# A nanobody on the helices of a tetratricopeptide repeat protein

The starting design was a nanobody modelled against a tetratricopeptide repeat-containing protein from Bilateria, lying across a largely helical face. All structures and binding effects were computed, and none was measured. Residues are numbered sequentially along each chain, without an antibody numbering scheme.

Target sequence: MEGKELKATLKLARDAIRAKEYKETLKHCKSILKHDKSNYNALVFVGVAAEGLEQPEQAIAAYRKATDIAPEQGLAWQGLCSFYEKADKEAYKADLAMVYEKLMHLCSE

Starting nanobody: QVQLQESGGGLVQAGGSLRLSCAASGNISSIDRMGWYRQAPGKEREFVAAISWGGITNYADSVKGRFTISRDNAKNTVYLQMNSLKPEDTAVYYCASIASGYWGQGTQVTVSS

Predicted structure:
């Protein structure tokens, strides 16, 4: 998958998110990740779509992989932040505090 | 741009209470997640509490049950009610906009034995 095709497929995934067509979003992301398993934006979109499909394990795994790939980019950290806040579980409170620290660090530089 | 102004710090006896306020201004999305951090002399800045726009709260274990974070969205103000204060709570307390990474100037809280 090359630059123009990648950009077009990412746009299709983004448009599907806006339309709340989360299964369609995952279809486009799977296409990207088959050729580039470390694509940051595709992983963030997987996280968003998995949340929309009420698949929290897949959502958290995708966001975490995105933060491993590009820890300096804020979108995946923001996704984790929203996920942990919405879940509002005691088991996530320490993780959420760490995410807050990361967000503070990224924006203050 | 976000501007944060803390108030309410001071000297208090152990077991006492203080209420910190943080008046926030700027882009509304920048004040979505607000928090309090503190830094004691010779220590790294540490998390105290956070609150989302919708009222979801998070607390450090060391303050849980004693401190309460709250917000008044009409006034764009975040509060930290600190009860049962201990000498180890002595620190400069900073208001933070977590969404945008802005810090206030800090307010000193000193808890004497």
């Amino acid at each position: 998958m090359e630059g123009k095709e990648l950009k077009a497929t990412l746009k299709l995934a983004r448009d599907a998110i806006r339309a709340k067509e989360y299964k369609e979003t995952l279809k486009h992301c799977k296409s990207i990740l088959k050729h580039d398993k470390s694509n940051y934006n595709a992983l963030v979109f997987v996280g968003v779509a998995a949340e929309g499909l009420e698949q929290p394990e897949q959502a958290i795994a995708a966001y975490r992989k995105a933060t491993d790939i590009a820890p300096e980019q804020g979108l995946a950290w923001q996704g984790l932040c929203s996920f942990y806040e919405k879940a509002d579980k005691e088991a996530y409170k320490a993780d959420l505090a760490m995410v807050y620290e990361k967000l503070m660090h990224l924006c203050s530089e | 741009q976000v501007q944060l102004q803390e108030s309410g710090g001071g000297l208090v006896q152990a077991g006492g209470s203080l209420r910190l306020s943080c008046a926030a201004s700027g882009n509304i999305s920048s004040i979505d997640r607000m928090g309090w951090y503190r830094q004691a002399p010779g220590k790294e800045r540490e998390f105290v509490a956070a609150i989302s726009w919708g009222g979801i709260t998070n607390y450090a274990d060391s303050v849980k049950g004693r401190f309460t974070i709250s917000r008044d969205n009409a006034k764009n103000t975040v509060y930290l009610q600190m009860n049962s204060l201990k000498p180890e709570d002595t620190a400069v307390y900073y208001c933070a906009s977590i969404a945008s990474g802005y810090w206030g100037q800090g307010t000193q809280v000193t808890v004497s034995s």

Arg33 of the nanobody's CDR1 formed a salt bridge with target Glu85 and a hydrogen bond with Ser82. CDR2 ran past target Glu85, Asp88 and Lys93, while CDR3 and the framework covered target Ala97, Tyr100 and Met104. Each variant was made from the best design so far and compared with it.

## The loops and the helical face

The first variant was Trp53Val+Ala99Thr. Trp53 in CDR2 had no steady contact, and Ala99 in CDR3 grazed target Cys107. Predicted binding improved, and both substitutions were kept. Val53 also made no lasting contact, Thr99 brushed target Gln78 and Cys107, and the nanobody's Ser52 settled against Glu85. These modest changes did not clearly explain the gain.

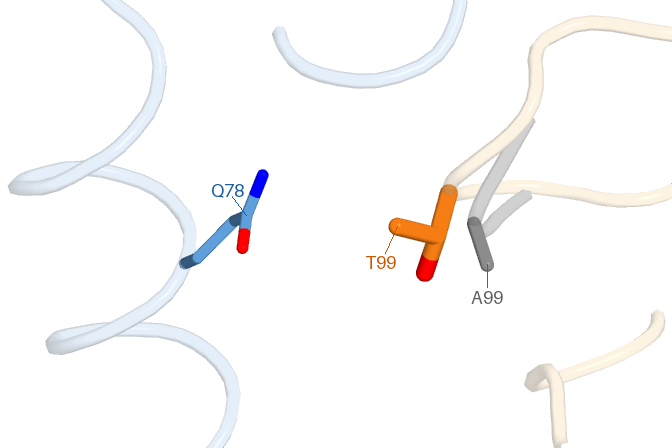
Ala99Thr near target Gln78, with the old side chain gray, the new one orange and target residues blue. In every panel, a dashed line is a polar contact in that particular model; only those that persist from model to model count as bonds in the text.

Ala50Gly+Asn58Ala shortened two CDR2 residues. Ala50 had rested on target Tyr100, and Asn58 had hydrogen-bonded to the backbone of target Lys93. The variant showed essentially unchanged predicted binding and was not kept. Gly50 scarcely reached Tyr100, but Ala58 lay against target Leu96, Ala97 and Tyr100. New nonpolar packing may have offset the lost contacts.

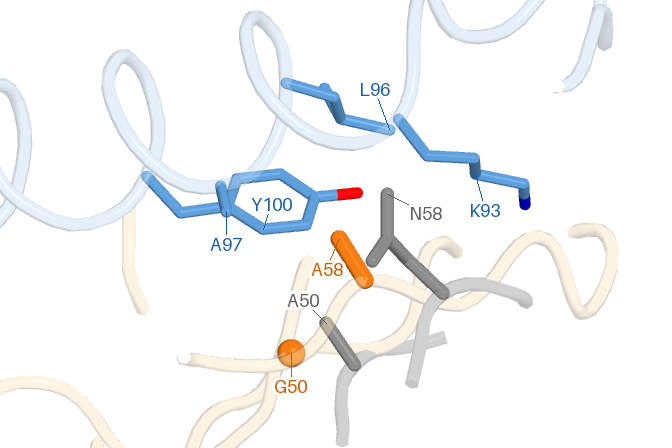
Asn58Ala and Ala50Gly beside target Lys93, Leu96, Ala97 and Tyr100.

Arg33Ile+Tyr102Leu replaced the arginine that lay on target Cys81 and Tyr100 and paired with Glu85, along with a CDR3 tyrosine that skimmed Met104. The nanobody was predicted to hold on far more loosely, and no reliable pose emerged. Isoleucine cannot form a salt bridge, a likely cause, although Leu102 may have contributed.

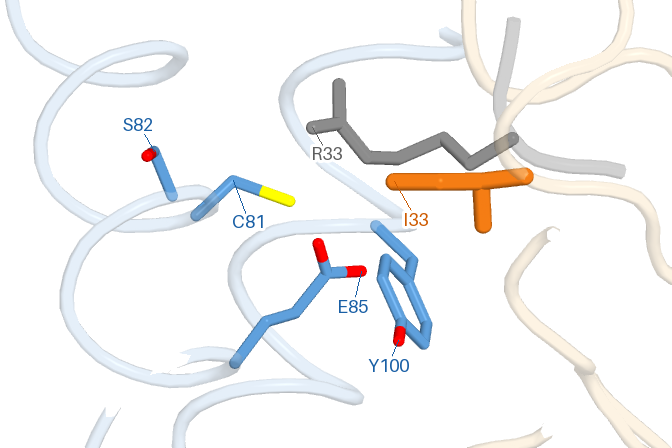
Arg33Ile with target Cys81, Ser82, Glu85 and Tyr100.

In Ile56Arg+Ser100Ile, the original Ile56 in CDR2 had leaned on target Glu85 and Asp88, and Ser100 in CDR3 had grazed Cys107. Predicted binding was poorer. Arg56 formed a salt bridge with Asp88, but it and the nanobody's Ser52 both lost Glu85, while Ile100 still only brushed Cys107. An exposed ion pair perhaps could not repay the lost packing.

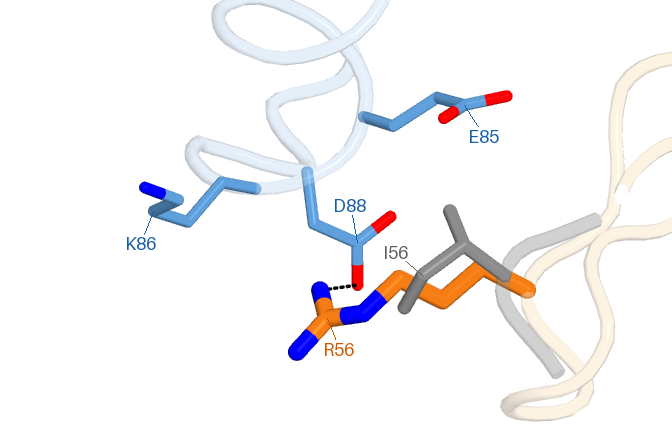
Ile56Arg near target Glu85, Lys86 and Asp88.

Arg33Gln+Thr99Leu changed the partner of target Glu85 and the threonine that skirted Gln78 and Cys107. Predicted binding fell sharply, leaving no dependable pose. Glutamine is polar but shorter than arginine and uncharged. Together with the isoleucine variant, this suggested that position 33 needed arginine's charge or reach, though neither change was tested alone.

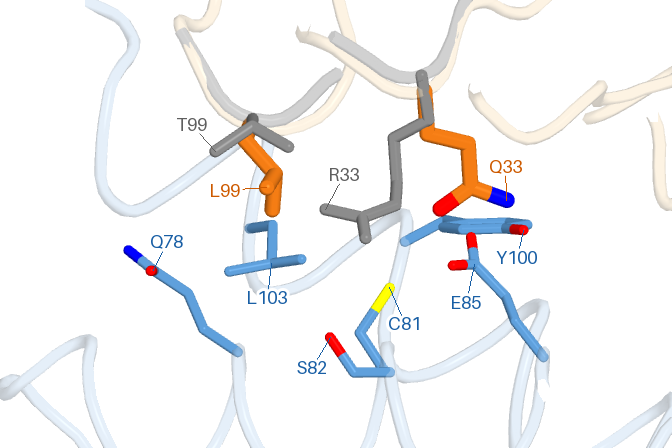
Arg33Gln and Thr99Leu laid onto the earlier design's pose, near target Gln78, Ser82, Glu85 and Tyr100.

## The nonpolar patch and its borders

Gly35Ile+Asn58Ala added a side chain at a CDR1 position with no steady contact and again removed the hydrogen bond to target Lys93. The nanobody was predicted to grip more tightly, and this became the best design so far. Ile35 met target Met104, and Ala58 covered Leu96, Ala97 and Tyr100. In the nanobody framework, Tyr37 reached Met104 and Arg45 hydrogen-bonded to Ser108, while Lys64 lost a salt bridge to Glu90. Since Ala58 had also appeared in a neutral variant, Ile35 filling space beside the methionine was a plausible, unproven source of the gain.

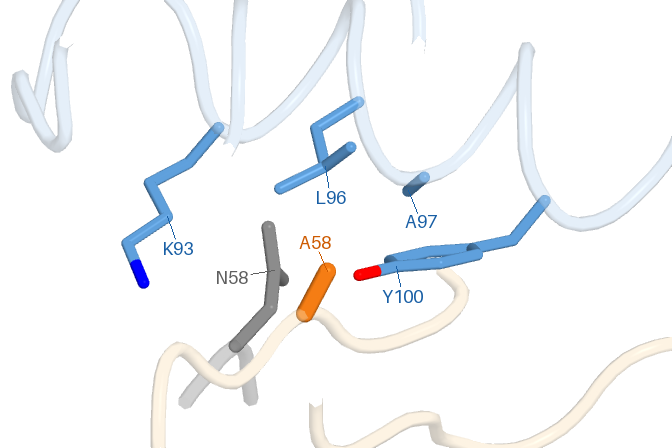
Asn58Ala with target Lys93, Leu96, Ala97 and Tyr100.

Ile35Lys+Ile56Trp replaced the isoleucines touching target Met104 and Asp88, respectively. The variant showed much poorer predicted binding and could not be placed with confidence. Either a buried charge beside methionine or a bulky ring beside Asp88 could have been responsible.

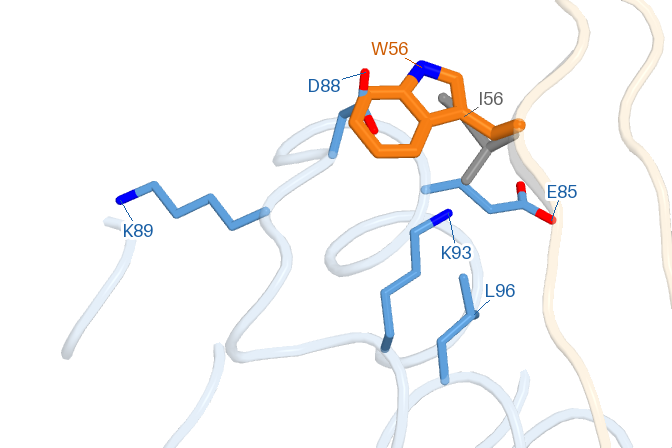
Ile56Trp laid onto the earlier design's pose, near target Glu85, Asp88, Lys89, Lys93 and Leu96.

Ser52Thr+Ala58Asn enlarged the serine against target Glu85 and restored asparagine where alanine had covered Leu96, Ala97 and Tyr100. Predicted binding was reduced. Thr52 still met Glu85, and Asn58 regained its hydrogen bond to target Lys93 but did not pack on Leu96. Alanine may have suited this nonpolar surface better, or threonine's extra methyl may have been unwelcome.

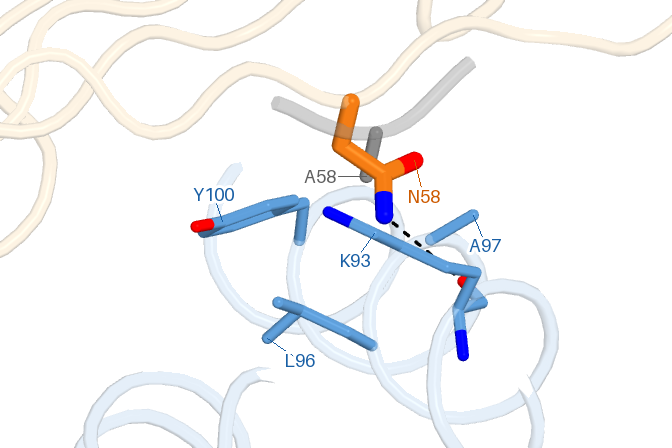
Ala58Asn beside target Lys93, Leu96, Ala97 and Tyr100.

Ala50Gly+Ile56Val trimmed the residues resting on target Tyr100 and Asp88. The modelled hold tightened, and both substitutions were carried forward. Gly50 made only glancing contact with Tyr100, Val56 touched both Glu85 and Asp88, and the nanobody's Ile98 regained Tyr100. Smaller side chains perhaps let the loops seat more snugly.

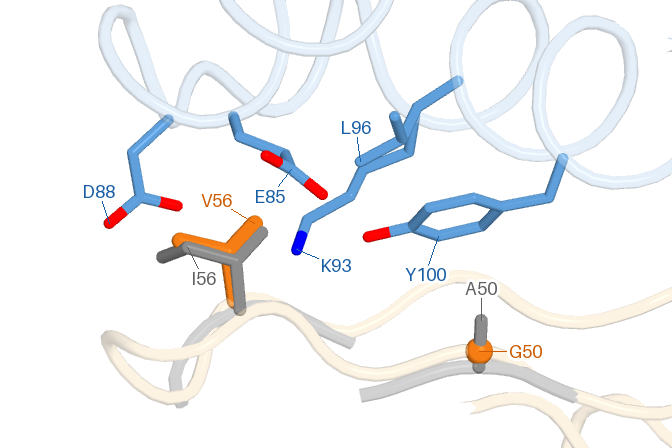
Ile56Val and Ala50Gly with target Glu85, Asp88, Lys93, Leu96 and Tyr100.

Ile35Leu+Tyr59Leu altered the isoleucine now lying on target Tyr100 and Met104, and a CDR2 tyrosine that grazed Ala97. Predicted binding was far poorer. Leu35 kept both partners, Leu59 had none, and the nanobody lost Arg33's hydrogen bond to Ser82 and Phe47's contact with Met104. Different branching at 35 or loss of the ring at 59 may have shifted the fit, but the contacts hardly explained so large a drop.

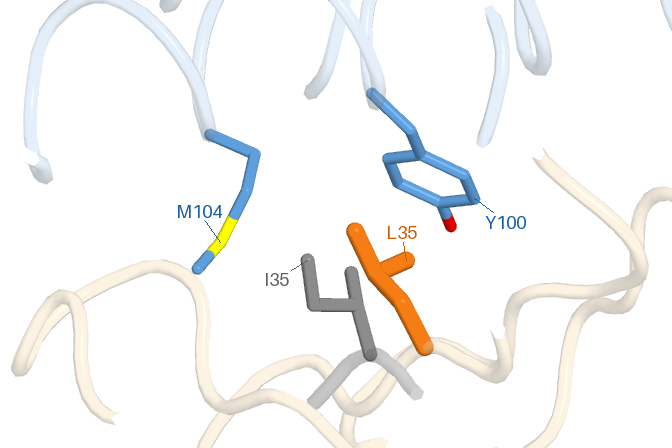
Ile35Leu against target Tyr100 and Met104.

## CDR2 and the charged edge

Gly50Met+Thr57Asp changed the glycine next to target Tyr100 and the threonine whose backbone hydrogen-bonded to Lys93. The variant showed greatly reduced predicted binding. Yet Met50 packed against target Leu96 and Tyr100, and Asp57 kept the backbone bond while adding a salt bridge to Lys93. Crowding by methionine or the cost of stripping water from aspartate may have outweighed these contacts.

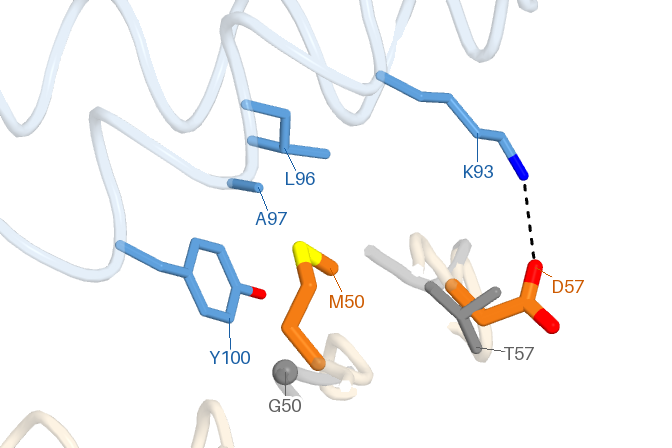
Gly50Met and Thr57Asp near target Lys93, Leu96, Ala97 and Tyr100.

Gly50Ser+Val56Tyr enlarged the same glycine and the valine against target Glu85 and Asp88. The predicted grip was far looser, with no credible pose. As with tryptophan, an aromatic ring at 56 may not have fitted, although a hydroxyl beside target Tyr100 could also have been costly.

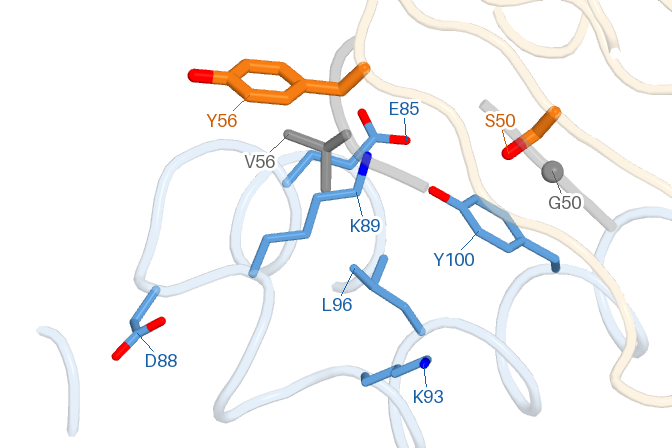
Val56Tyr and Gly50Ser with target Glu85, Asp88, Lys93, Leu96 and Tyr100.

In Ser52Tyr+Thr99Ile, the serine had touched target Glu85, while the threonine by now had no steady partner. Predicted binding was much poorer, and the model found no convincing arrangement. Tyrosine was plausibly too large for the serine's place, though Ile99 could not be cleared.

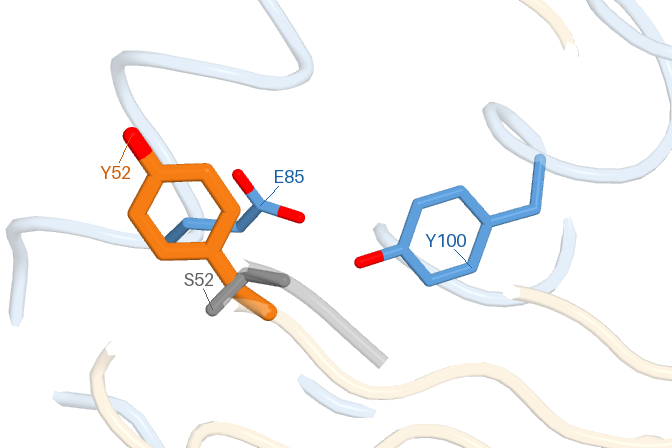
Ser52Tyr beside target Glu85 and Tyr100.

Ile51Val+Ser52Pro changed an isoleucine that brushed target Tyr100 and the serine on Glu85. Binding was predicted to weaken. Both new residues kept those contacts, but the nanobody's Val56 lost Glu85. Proline's rigid backbone may have reshaped the loop.

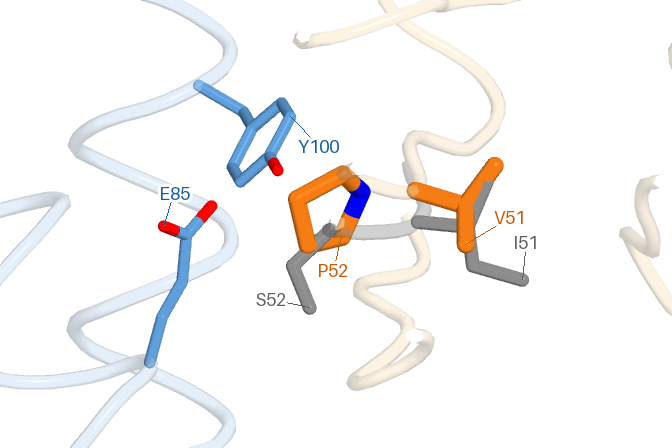
Ser52Pro and Ile51Val near target Glu85 and Tyr100.

Arg33Tyr+Val56Phe replaced the arginine bonded to target Ser82 and Glu85, and the valine touching Glu85 and Asp88. The predicted hold was far weaker, and no trustworthy pose remained. Losing the salt bridge and placing a ring at 56 each echoed earlier losses, so either might have sufficed.

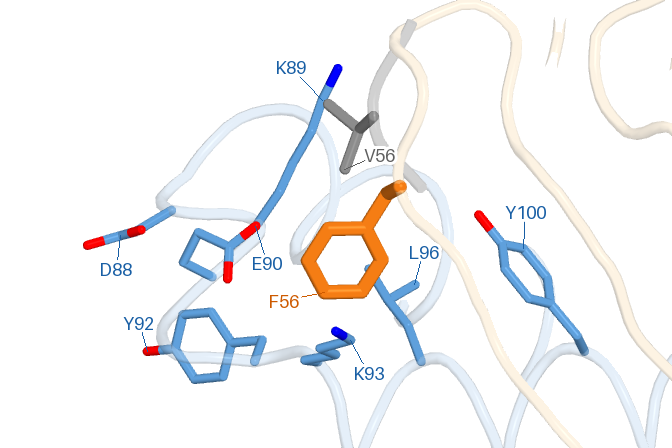
Val56Phe among target Asp88, Lys89, Tyr92, Lys93 and Leu96.

## The two flanks, at target Glu85 and Cys107

Ser52Arg+Gly101Val altered the serine on target Glu85 and a CDR3 glycine that grazed Cys107. The variant showed far poorer predicted binding. Arg52 formed a salt bridge with Glu85, and Val101 made no steady contact. The glutamate was already paired with the nanobody's Arg33, so a second arginine may have added mostly bulk. Valine may also have strained CDR3.

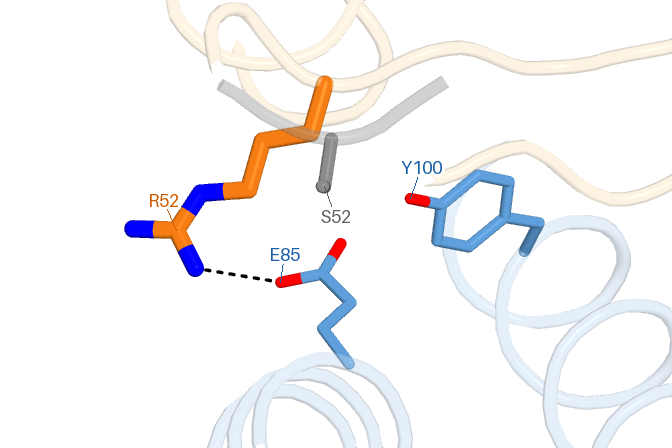
Ser52Arg with target Glu85 and Tyr100.

Ser52Tyr+Gly101Tyr put aromatic rings in place of the same two small residues beside target Glu85 and Cys107. Predicted binding was greatly reduced, without a reliable pose. Both positions may have lacked room, but their effects could not be separated.

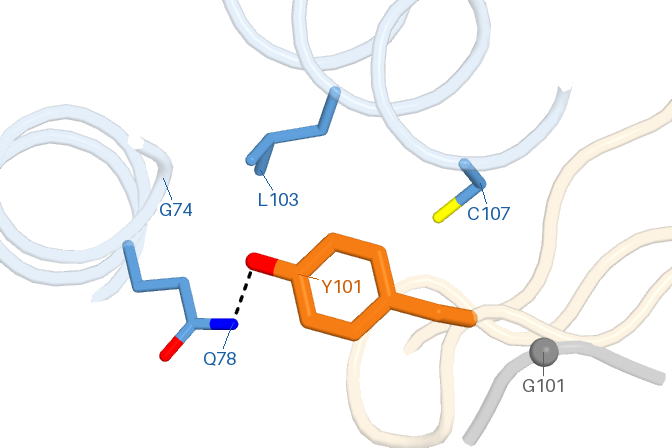
Gly101Tyr near target Gly74, Gln78, Leu103 and Cys107.

## What the target asked of a binder

The best design overall carried Gly35Ile+Ala50Gly+Trp53Val+Ile56Val+Asn58Ala+Ala99Thr. It was predicted to bind far better than the starting nanobody, with a confidently modelled interface.

Final nanobody: QVQLQESGGGLVQAGGSLRLSCAASGNISSIDRMIWYRQAPGKEREFVAGISVGGVTAYADSVKGRFTISRDNAKNTVYLQMNSLKPEDTAVYYCASITSGYWGQGTQVTVSS

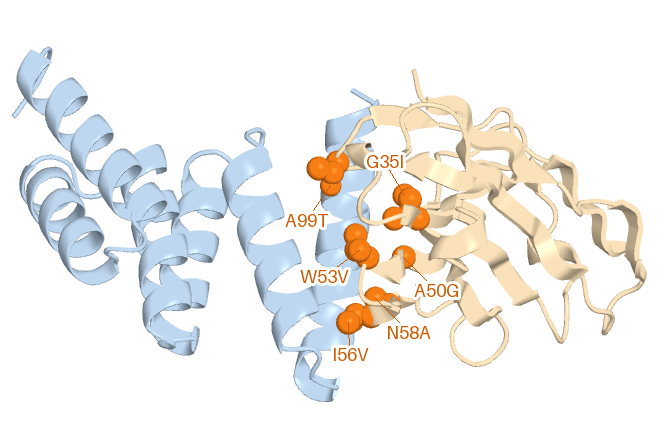
The final complex, with the target pale blue, the nanobody pale orange and the side chains that differ from the start as orange spheres.

The predictions favored nonpolar cover for target Leu96, Ala97, Tyr100, Leu103 and Met104, supplied by the nanobody's Ile35, Tyr37, Phe47, Ala58 and Ile98. Polar anchors bordered this patch: nanobody Arg33 bonded to target Ser82 and Glu85, the Thr57 backbone to Lys93, and Arg45 to Ser108. Within CDR2, the predictions favored compact residues, with glycine at 50, serine at 52, valine at 56 and alanine at 58.

Because substitutions came in pairs, the cautions were inferences. The predictions argued against replacing nanobody Arg33 or Ile35, enlarging positions 50, 52 or 101, and putting aromatic rings at 56. Every variant that added a salt bridge from position 52, 56 or 57 was predicted to bind less well, so close fit around the existing anchors appeared to matter more than extra charge pairs.